Biochemist: The target is threonine synthase: MKLLMCLNCNDVFSLDMYEKGCSCGRSKGKYINQQLAEYTGEFALPLGFTNSSLIQAIKHQPNEGMGKEFTAFVIPKNCETFFKRF

The starting antibody Fv, with heavy (HC) and light (LC) chains each numbered sequentially, is: VH: EVQLVESGGGLVQPGGSLRLSCAASEFTLSNDHMSWVRQAPGKGLEWVSVIIVKGITSYADSVKGRFTISRDNSKNTLYLQMNSLRAEDTGVYYCARLDTDDNDYWGQGTLVTVSS VL: DIQMTQSPSSLSASVGDRVTITCQASQDRWFDVNWYQQKPGKAPKLLIFDTSVRATGVPSRFSASGSGTDFTFTISSLQPEDIATYYCHQTYGLRITFGQGTRLEIK

Predicted starting complex, target first:
């Protein structure tokens, strides 16, 4: 799943088929289709996570505390499916 | 010292075809998005087509169905196949890497003239 | 497609003048408008990206700003080497649009 973080306001949000923005308005993005997404902003940081790691975390949640971690990653500039508007 | 060198322009009759080439040096075309941008004589810039890393393509409405953008990774070369050419396709054709950070690259352009 | 309507079409100014070029988008934009300079006989060159960020090596006399549909490019003190045509530019949904251009001449 694709996420966008704004390094100016530290907001983290998921994308949709319509333009979404962070709290400060300096990072914005959207899906173009089911596989492809785009973003804009000087402070925008694209993130992703593996759905399988999230499913494992859901299945193995402790009864209390912060919960089970799952895997997220920072998306490189030249990502195949998530790119900065050019 | 990235260089983009366009070639394949020339004079062609309406309805004809041309294939433009853009040879890249000092970077790998398959790792980046690449565009064709054209400019009619004395007119402004007009985007023609883009190809991105996975080979997904997009075209201006004025050329969709007639032009095909592609690349050959073994030759590090971008192509524009232009079919069913019209007089309004006349112009200088640039290949470009339009980066979102301060790293844009443009070739010198190749002239396409569509005339009877 | 998002249309970019640029104004004025041409402009004549003296060295040292403040020059302002505007670009109006047909839909709201945010931080994804770029400005290009094209000198006569040359390929275009990026000056401003992310609406207001100068590209590396671009002199500080060049600036830009904007929000919503209205975007402005400014040369604070025009120099002889600034003779060029200037274009605004945006990308949305893998479709790219340039403004029609502003030809700048020095008196």
């Amino acid at each position: 799943m694709k996420l966008l973080m704004c390094l100016n306001c530290n907001d983290v949000f998921s994308l949709d088929m319509y333009e979404k923005g962070c709290s400060c308005g300096r990072s914005k993005g959207k899906y173009i289709n089911q596989q492809l997404a785009e973003y804009t902003g000087e402070f925008a940081l694209p993130l992703g996570f593996t759905n399988s790691s999230l499913i494992q975390a859901i299945k193995h949640q402790p009864n209390e505390g912060m919960g089970k971690e799952f895997t997220a990653f920072v998306i490189p500039k030249n990502c195949e499916t998530f790119f900065k508007r050019f | 010292e990235v260089q983009l060198v366009e070639s394949g322009g020339g004079l062609v009759q309406p309805g004809g075809s041309l294939r433009l080439s853009c040879a890249a040096s000092e970077f790998t075309l398959s790792n980046d998005h690449m565009s064709w941008v054209r400019q009619a004589p004395g007119k402004g810039l007009e985007w023609v087509s883009v190809i991105i890393v996975k080979g997904i393509t997009s075209y201006a409405d004025s050329v969709k169905g007639r032009f095909t953008i592609s690349r050959d990774n073994s030759k590090n070369t971008l192509y524009l196949q232009m079919n069913s050419l019209r007089a309004e396709d006349t112009g200088v054709y640039y290949c470009a890497r339009l980066d979102t950070d301060d790293n844009d690259y443009w070739g010198q352009g190749t002239l396409v003239t569509v005339s009877s | 497609d998002i249309q970019m309507t640029q104004s004025p079409s041409s402009l004549s100014a003296s060295v040292g003048d403040r020059v302002t070029i505007t670009c109006q988008a047909s839909q709201d934009r945010w931080f994804d408008v770029n400005w290009y300079q094209q000198k006569p006989g040359k390929a275009p060159k990026l000056l401003i990206f992310d609406t207001s960020v100068r590209a590396t090596g671009v002199p500080s006399r060049f600036s830009a700003s904007g929000s919503g549909t209205d975007f402005t490019f400014t040369i604070s003190s025009l120099q002889p080497e600034d003779i060029a045509t200037y274009y605004c530019h945006q990308t949305y949904g893998l479709r790219i649009t340039f403004g029609q251009g502003t030809r700048l001449e020095i008196k």

All structures and effects on binding are predictions rather than measurements, and may be mistaken.

What does LC Y92L do in the first step?

Structural biologist: Predicted binding is about the same, so the starting design remains our template. In CDR-L3, LC Tyr92 rests against the target's Lys30 and Arg85, whereas the shorter leucine only grazes them and Glu38. The ring's packing seems dispensable.

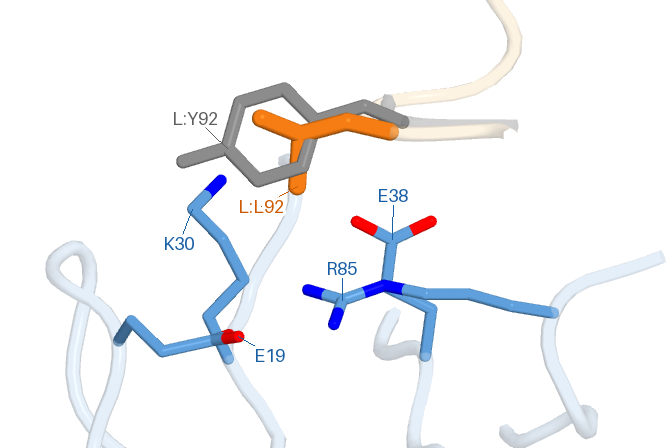
LC Y92L, with the old side chain gray, the new one orange, and target Glu19, Lys30, Glu38 and Arg85 blue. These views use one predicted model apiece and draw its polar contacts as dashes; a bond that most other predictions lack is treated as absent in the text.

Biochemist: What about HC N31T with HC T100P?

Structural biologist: The modelled interface is no better or worse, and neither mutation is kept. In CDR-H1, a faint contact with target Asn78 becomes a hydrogen bond from the backbone of HC Thr31. In CDR-H3, proline preserves the packing against target Lys84 and Phe86 but gives up Arg85. These changes may offset each other, or both may matter little.

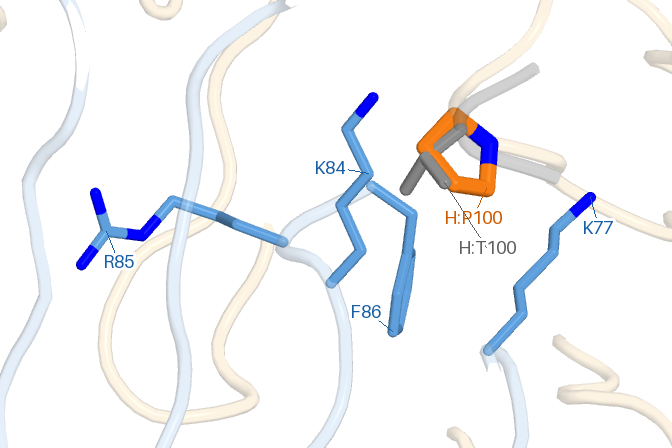
HC T100P beside target Lys77, Lys84, Arg85 and Phe86.

Biochemist: How does LC W30M fare in CDR-L1?

Structural biologist: It is predicted to improve binding and enters the template. Methionine keeps tryptophan's contacts with target Glu19 and Lys28 and adds Lys20, perhaps because a flexible chain fits among these long side chains better than a rigid ring. Nearby, LC Asp32 switches its salt bridge from target Arg85 to Lys28, and LC Arg29 no longer sits close to the like-charged Arg85, which may relieve repulsion.

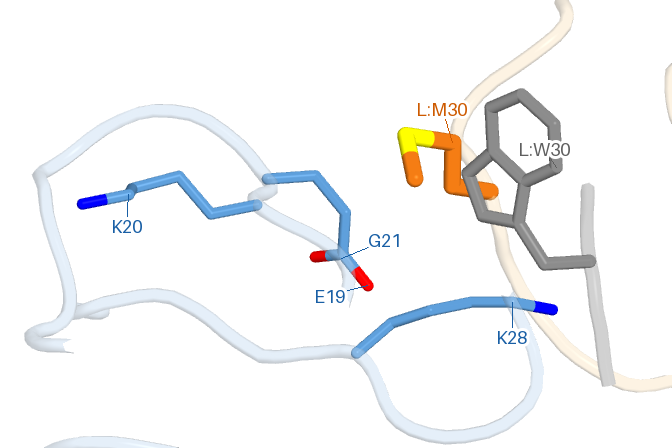
LC W30M, with the old binder laid onto the new pose, near target Glu19, Lys20, Gly21 and Lys28.

Biochemist: Suppose we combine LC D32S and LC T91S.

Structural biologist: That is expected to be a weaker binder, so the template stands. LC Asp32 normally forms a salt bridge with target Lys28 and a hydrogen bond with Thr40, while LC Thr91 lies against target Phe86 and hydrogen-bonds to its backbone. The serines remove a charge and a methyl group. Either loss could matter, but the variant cannot be placed reliably on the target.

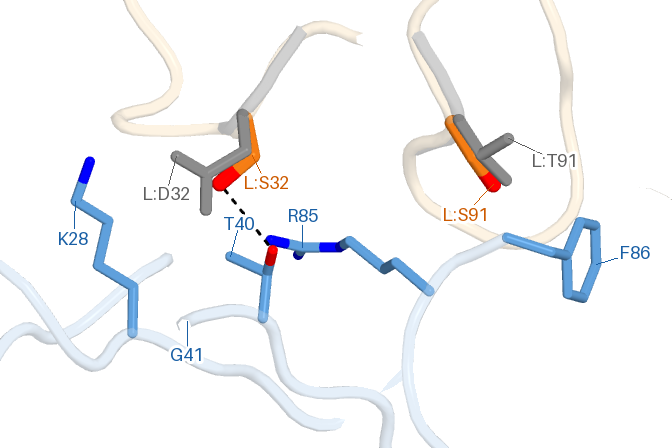
LC D32S and LC T91S with target Lys28, Thr40, Gly41, Arg85 and Phe86.

Biochemist: And HC L98M with HC D101Y, both in CDR-H3?

Structural biologist: The modelled interface deteriorates, and the pair is dropped. Methionine meets target Phe86 just as leucine does. Tyrosine, however, replaces the salt bridges from HC Asp101 to target Lys77 and Lys84 with packing against Lys77 alone. Losing an acid between lysines is the likelier cause, though this step does not separate the mutations.

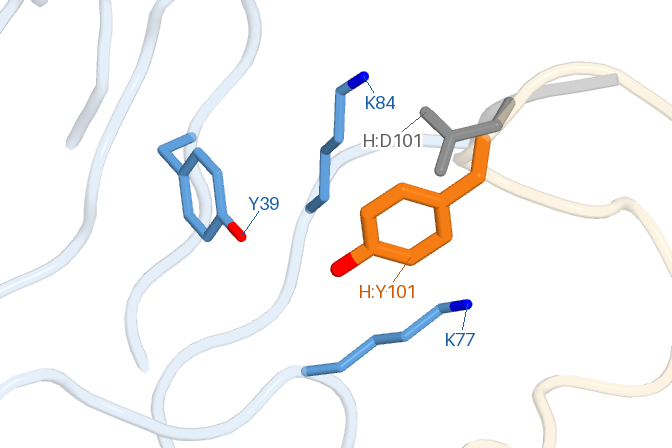
HC D101Y near target Tyr39, Lys77 and Lys84.

Biochemist: What happens with LC F31L?

Structural biologist: Expected binding hardly moves, leaving the template as it is. This CDR-L1 phenylalanine only brushes target Lys28 and Arg85, and leucine retains a faint contact with Lys28. With so little of the ring engaged, there is probably little to lose.

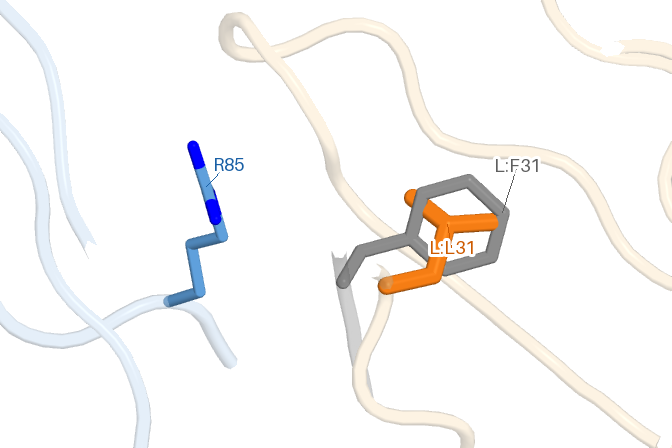
LC F31L next to target Arg85.

Biochemist: How about HC T100D together with LC L94P?

Structural biologist: They are predicted to impair binding severely and are discarded. In the template, HC Thr100 sits against target Lys84 and Phe86, and LC Leu94 in CDR-L3 covers target Ile32 and Phe83. Aspartate might put a poorly solvated charge beside an aromatic ring, while proline could distort its loop and sacrifice hydrophobic contact. No dependable bound structure emerges to distinguish these possibilities.

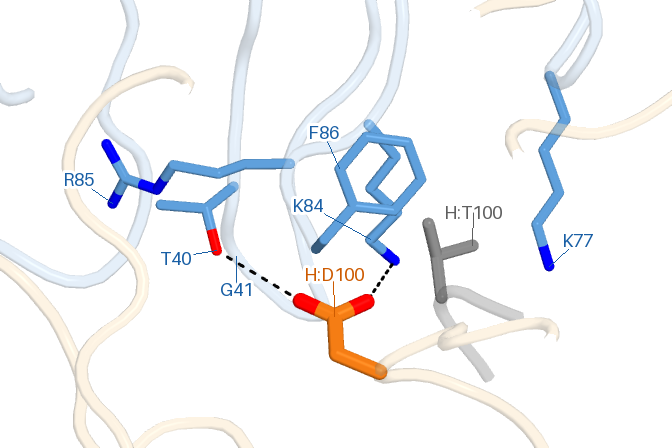
HC T100D amid target residues including Lys77, Lys84, Arg85 and Phe86.

Biochemist: What does HC L98Y do on its own?

Structural biologist: A weaker binder is expected, so leucine stays. It touches target Phe86, which several binder side chains surround, and a rigid tyrosine ring may crowd that space. This is an inference, since the variant's position on the target is uncertain.

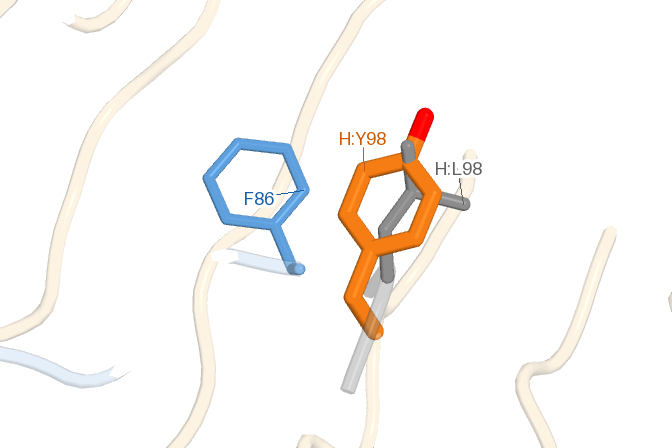
HC L98Y beside target Phe86.

Biochemist: The next step pairs HC K54G with LC Y92H. What follows?

Structural biologist: The modelled interface improves, and both join the template. LC His92 trades tyrosine's packing against target Lys30 and Arg85 for a hydrogen bond to Glu19. In CDR-H2, glycine gives up most of lysine's contact with target Glu80. Histidine's polar ring suits a carboxylate partner and offers a bond that leucine at this position cannot, but glycine's backbone freedom could also contribute.

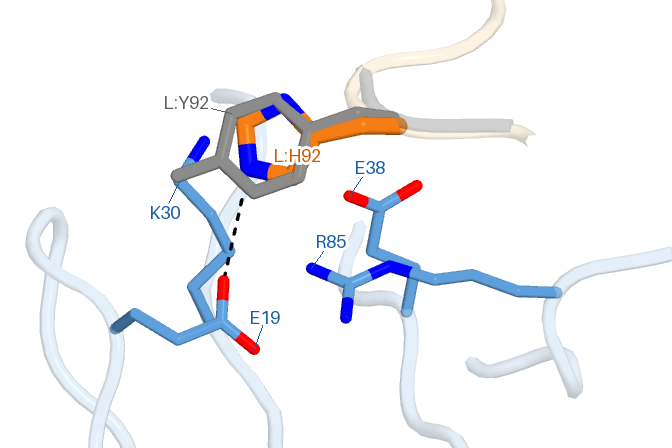
LC Y92H with target Glu19, Lys30, Glu38 and Arg85.

Biochemist: Does HC T100V change anything?

Structural biologist: Predicted binding stays level, and threonine is retained. Valine swaps the hydroxyl for a methyl group, keeping contact with target Phe86 and adding Lys84. The hydroxyl therefore looks unnecessary, and the added packing brings no evident benefit.

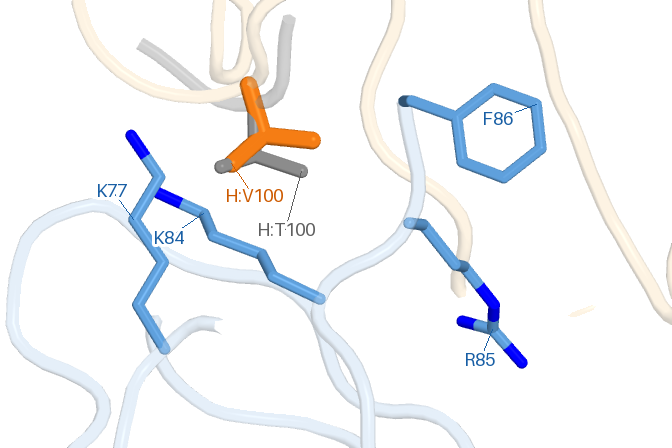
HC T100V near target Lys77, Lys84, Arg85 and Phe86.

Biochemist: And HC V53R, in CDR-H2?

Structural biologist: It is expected to bind about as well as the template and is not adopted. Valine only skims target Asn78 and Glu80. Arginine packs against both and hydrogen-bonds to the backbone of target Lys77, but the salt bridge from HC Asp99 to that lysine disappears, possibly cancelling the gain.

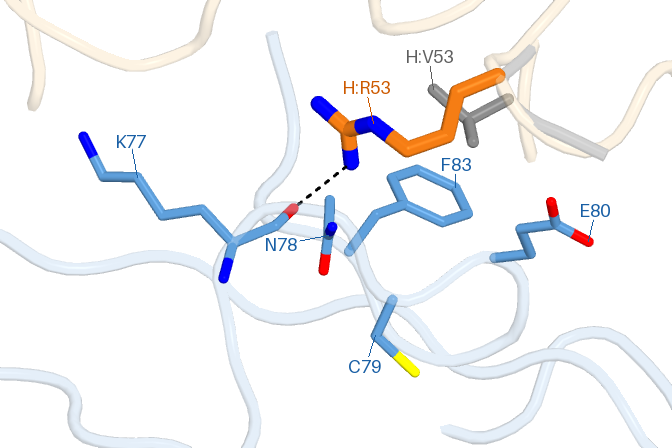
HC V53R alongside target residues including Lys77, Asn78 and Glu80.

Biochemist: What about LC G93R, in CDR-L3?

Structural biologist: No real change in binding is predicted, so glycine stays. Both residues use their backbone to hydrogen-bond with target Glu38. Arginine adds a bond to the backbone of target Ile32, but also brings its positive charge near Lys30, and that repulsion may offset the new bond.

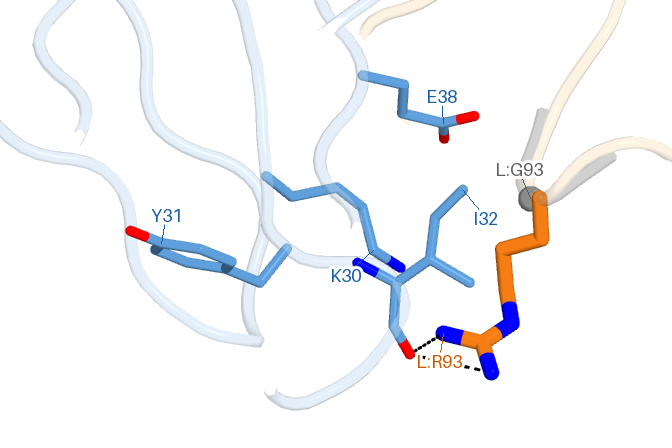
LC G93R with target Lys30, Tyr31, Ile32 and Glu38.

Biochemist: What comes of HC L98R plus LC F31I?

Structural biologist: This is expected to be a stronger binder and becomes the template. HC Leu98 by now has only slight contact with target Phe86, whereas arginine packs against it. Its flexible chain may reach the ring without the crowding suspected for tyrosine. LC Ile31 replaces phenylalanine's glancing contacts with a hydrogen bond from its backbone to target Lys28, and LC Met30 picks up target Lys20 again. Either mutation, or both, could be responsible.

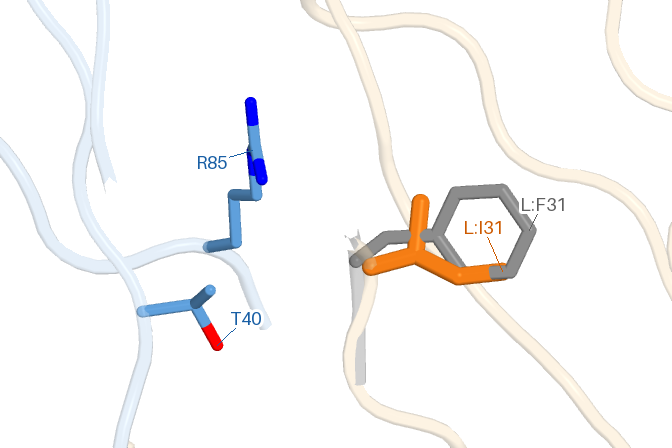
LC F31I near target Thr40 and Arg85.

Biochemist: How does HC T100V behave in this template?

Structural biologist: Once more, predicted binding is essentially unchanged, and threonine stays. This time valine loses the packing against target Lys84 and Phe86 and finds no consistent partner. That suggests these contacts from HC Thr100 contribute little.

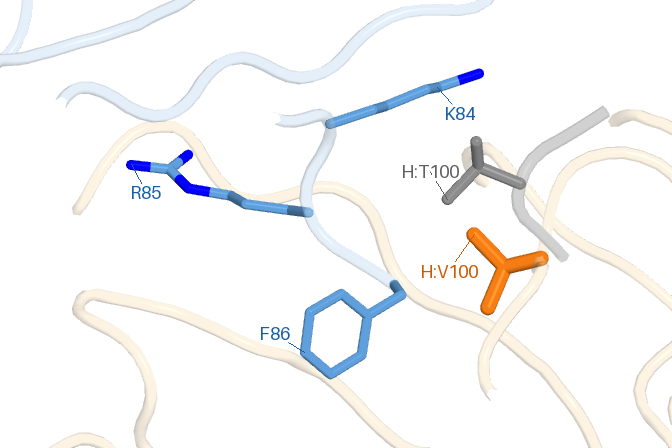
HC T100V with target Lys84, Arg85 and Phe86.

Biochemist: What if LC R29T is combined with LC M30W?

Structural biologist: The pair is predicted to impair binding and is set aside. Threonine, like arginine, makes only marginal contact with target Glu19 and Arg85. Tryptophan keeps methionine's partners and even adds target Gly21, yet the backbone bond from LC Ile31 to target Lys28 is lost. The bulky ring may shift CDR-L1, consistent with the earlier preference for methionine, although threonine could share the blame.

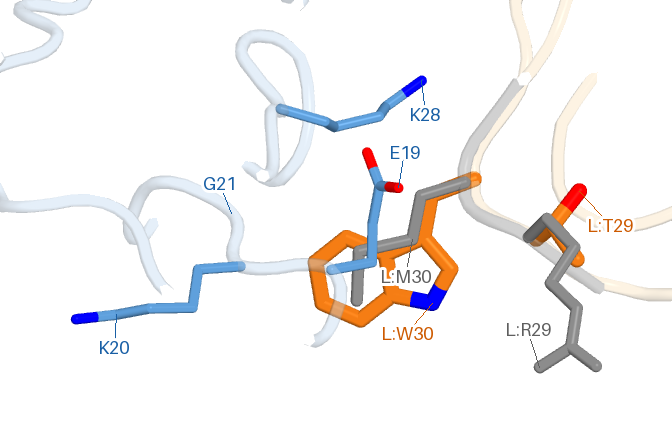
LC M30W and LC R29T beside target Glu19, Lys20, Gly21 and Lys28.

Biochemist: And HC T100H with LC I31L?

Structural biologist: The modelled interface is about as good as before, and the template holds. Histidine leaves target Lys84 and Phe86 for Lys77 and Asn78, hydrogen-bonding to the Lys77 backbone. HC Asp102 gains a salt bridge with target Lys84 as HC Asp99 loses its own with Lys77, plausibly an even trade. LC Leu31 preserves the backbone bond to target Lys28, so that bond does not require isoleucine.

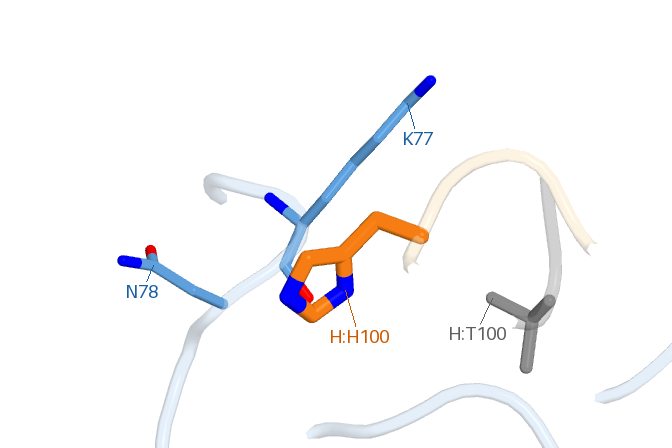
HC T100H, with the old binder laid onto the new pose, near target Lys77 and Asn78.

Biochemist: What does LC L94I do?

Structural biologist: Binding is expected to be similar, and leucine is kept. Isoleucine maintains the contact with target Phe83 and also reaches Ile32. Either branched hydrophobic side chain appears to suit this nonpolar patch.

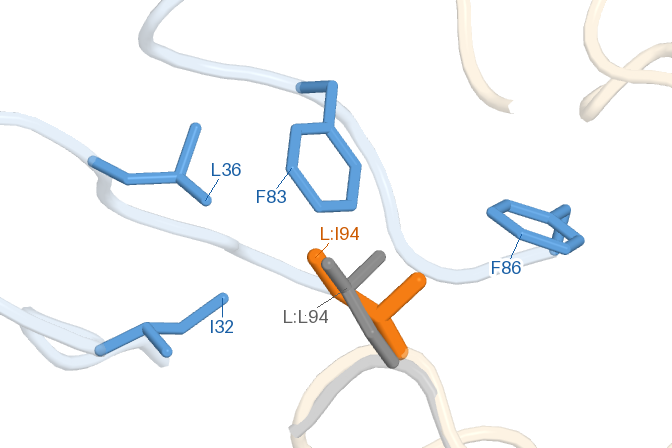
LC L94I with target Ile32, Leu36, Phe83 and Phe86.

Biochemist: Which design comes out best overall?

Structural biologist: The one carrying HC K54G and L98R with LC W30M, F31I and Y92H. It is predicted to bind far better than the start, with moderate confidence in its modelled interface. Its sequence is: VH: EVQLVESGGGLVQPGGSLRLSCAASEFTLSNDHMSWVRQAPGKGLEWVSVIIVGGITSYADSVKGRFTISRDNSKNTLYLQMNSLRAEDTGVYYCARRDTDDNDYWGQGTLVTVSS VL: DIQMTQSPSSLSASVGDRVTITCQASQDRMIDVNWYQQKPGKAPKLLIFDTSVRATGVPSRFSASGSGTDFTFTISSLQPEDIATYYCHQTHGLRITFGQGTRLEIK

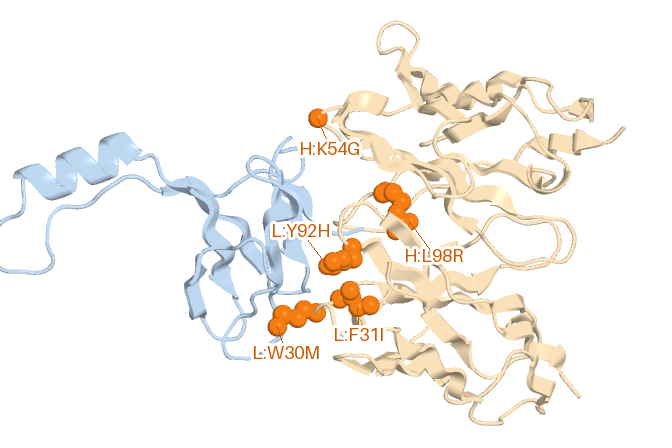
The whole final complex, with the target pale blue, the binder pale orange, and side chains that differ from the start as orange spheres.

Biochemist: So what does this target want from a binder?

Structural biologist: The predictions favor a largely hydrophobic cradle for target Phe83 and Phe86, built from HC His33, Val50 and Ile52 and LC Leu94 and Ile96. Around it, they favor acids facing the target's lysines: HC Asp99 and Asp101 at Lys77, LC Asp32 at Lys28, and LC Asp50 at Lys84. LC Thr91 adds a hydrogen bond to the target's Phe86 backbone.

Flexible LC Met30 is the only gain traced to a single mutation. Hydrogen-bonding LC His92 is favored together with HC Gly54, and long HC Arg98 together with aliphatic LC Ile31.

The predictions argue against tyrosine at HC 98 and tryptophan at LC 30. From paired mutations, they also caution against removing the acids at LC 32 or HC 101, and especially against combining HC Asp100 with LC Pro94. Extra contacts seem to offer little when they cost a salt bridge or bring like charges together.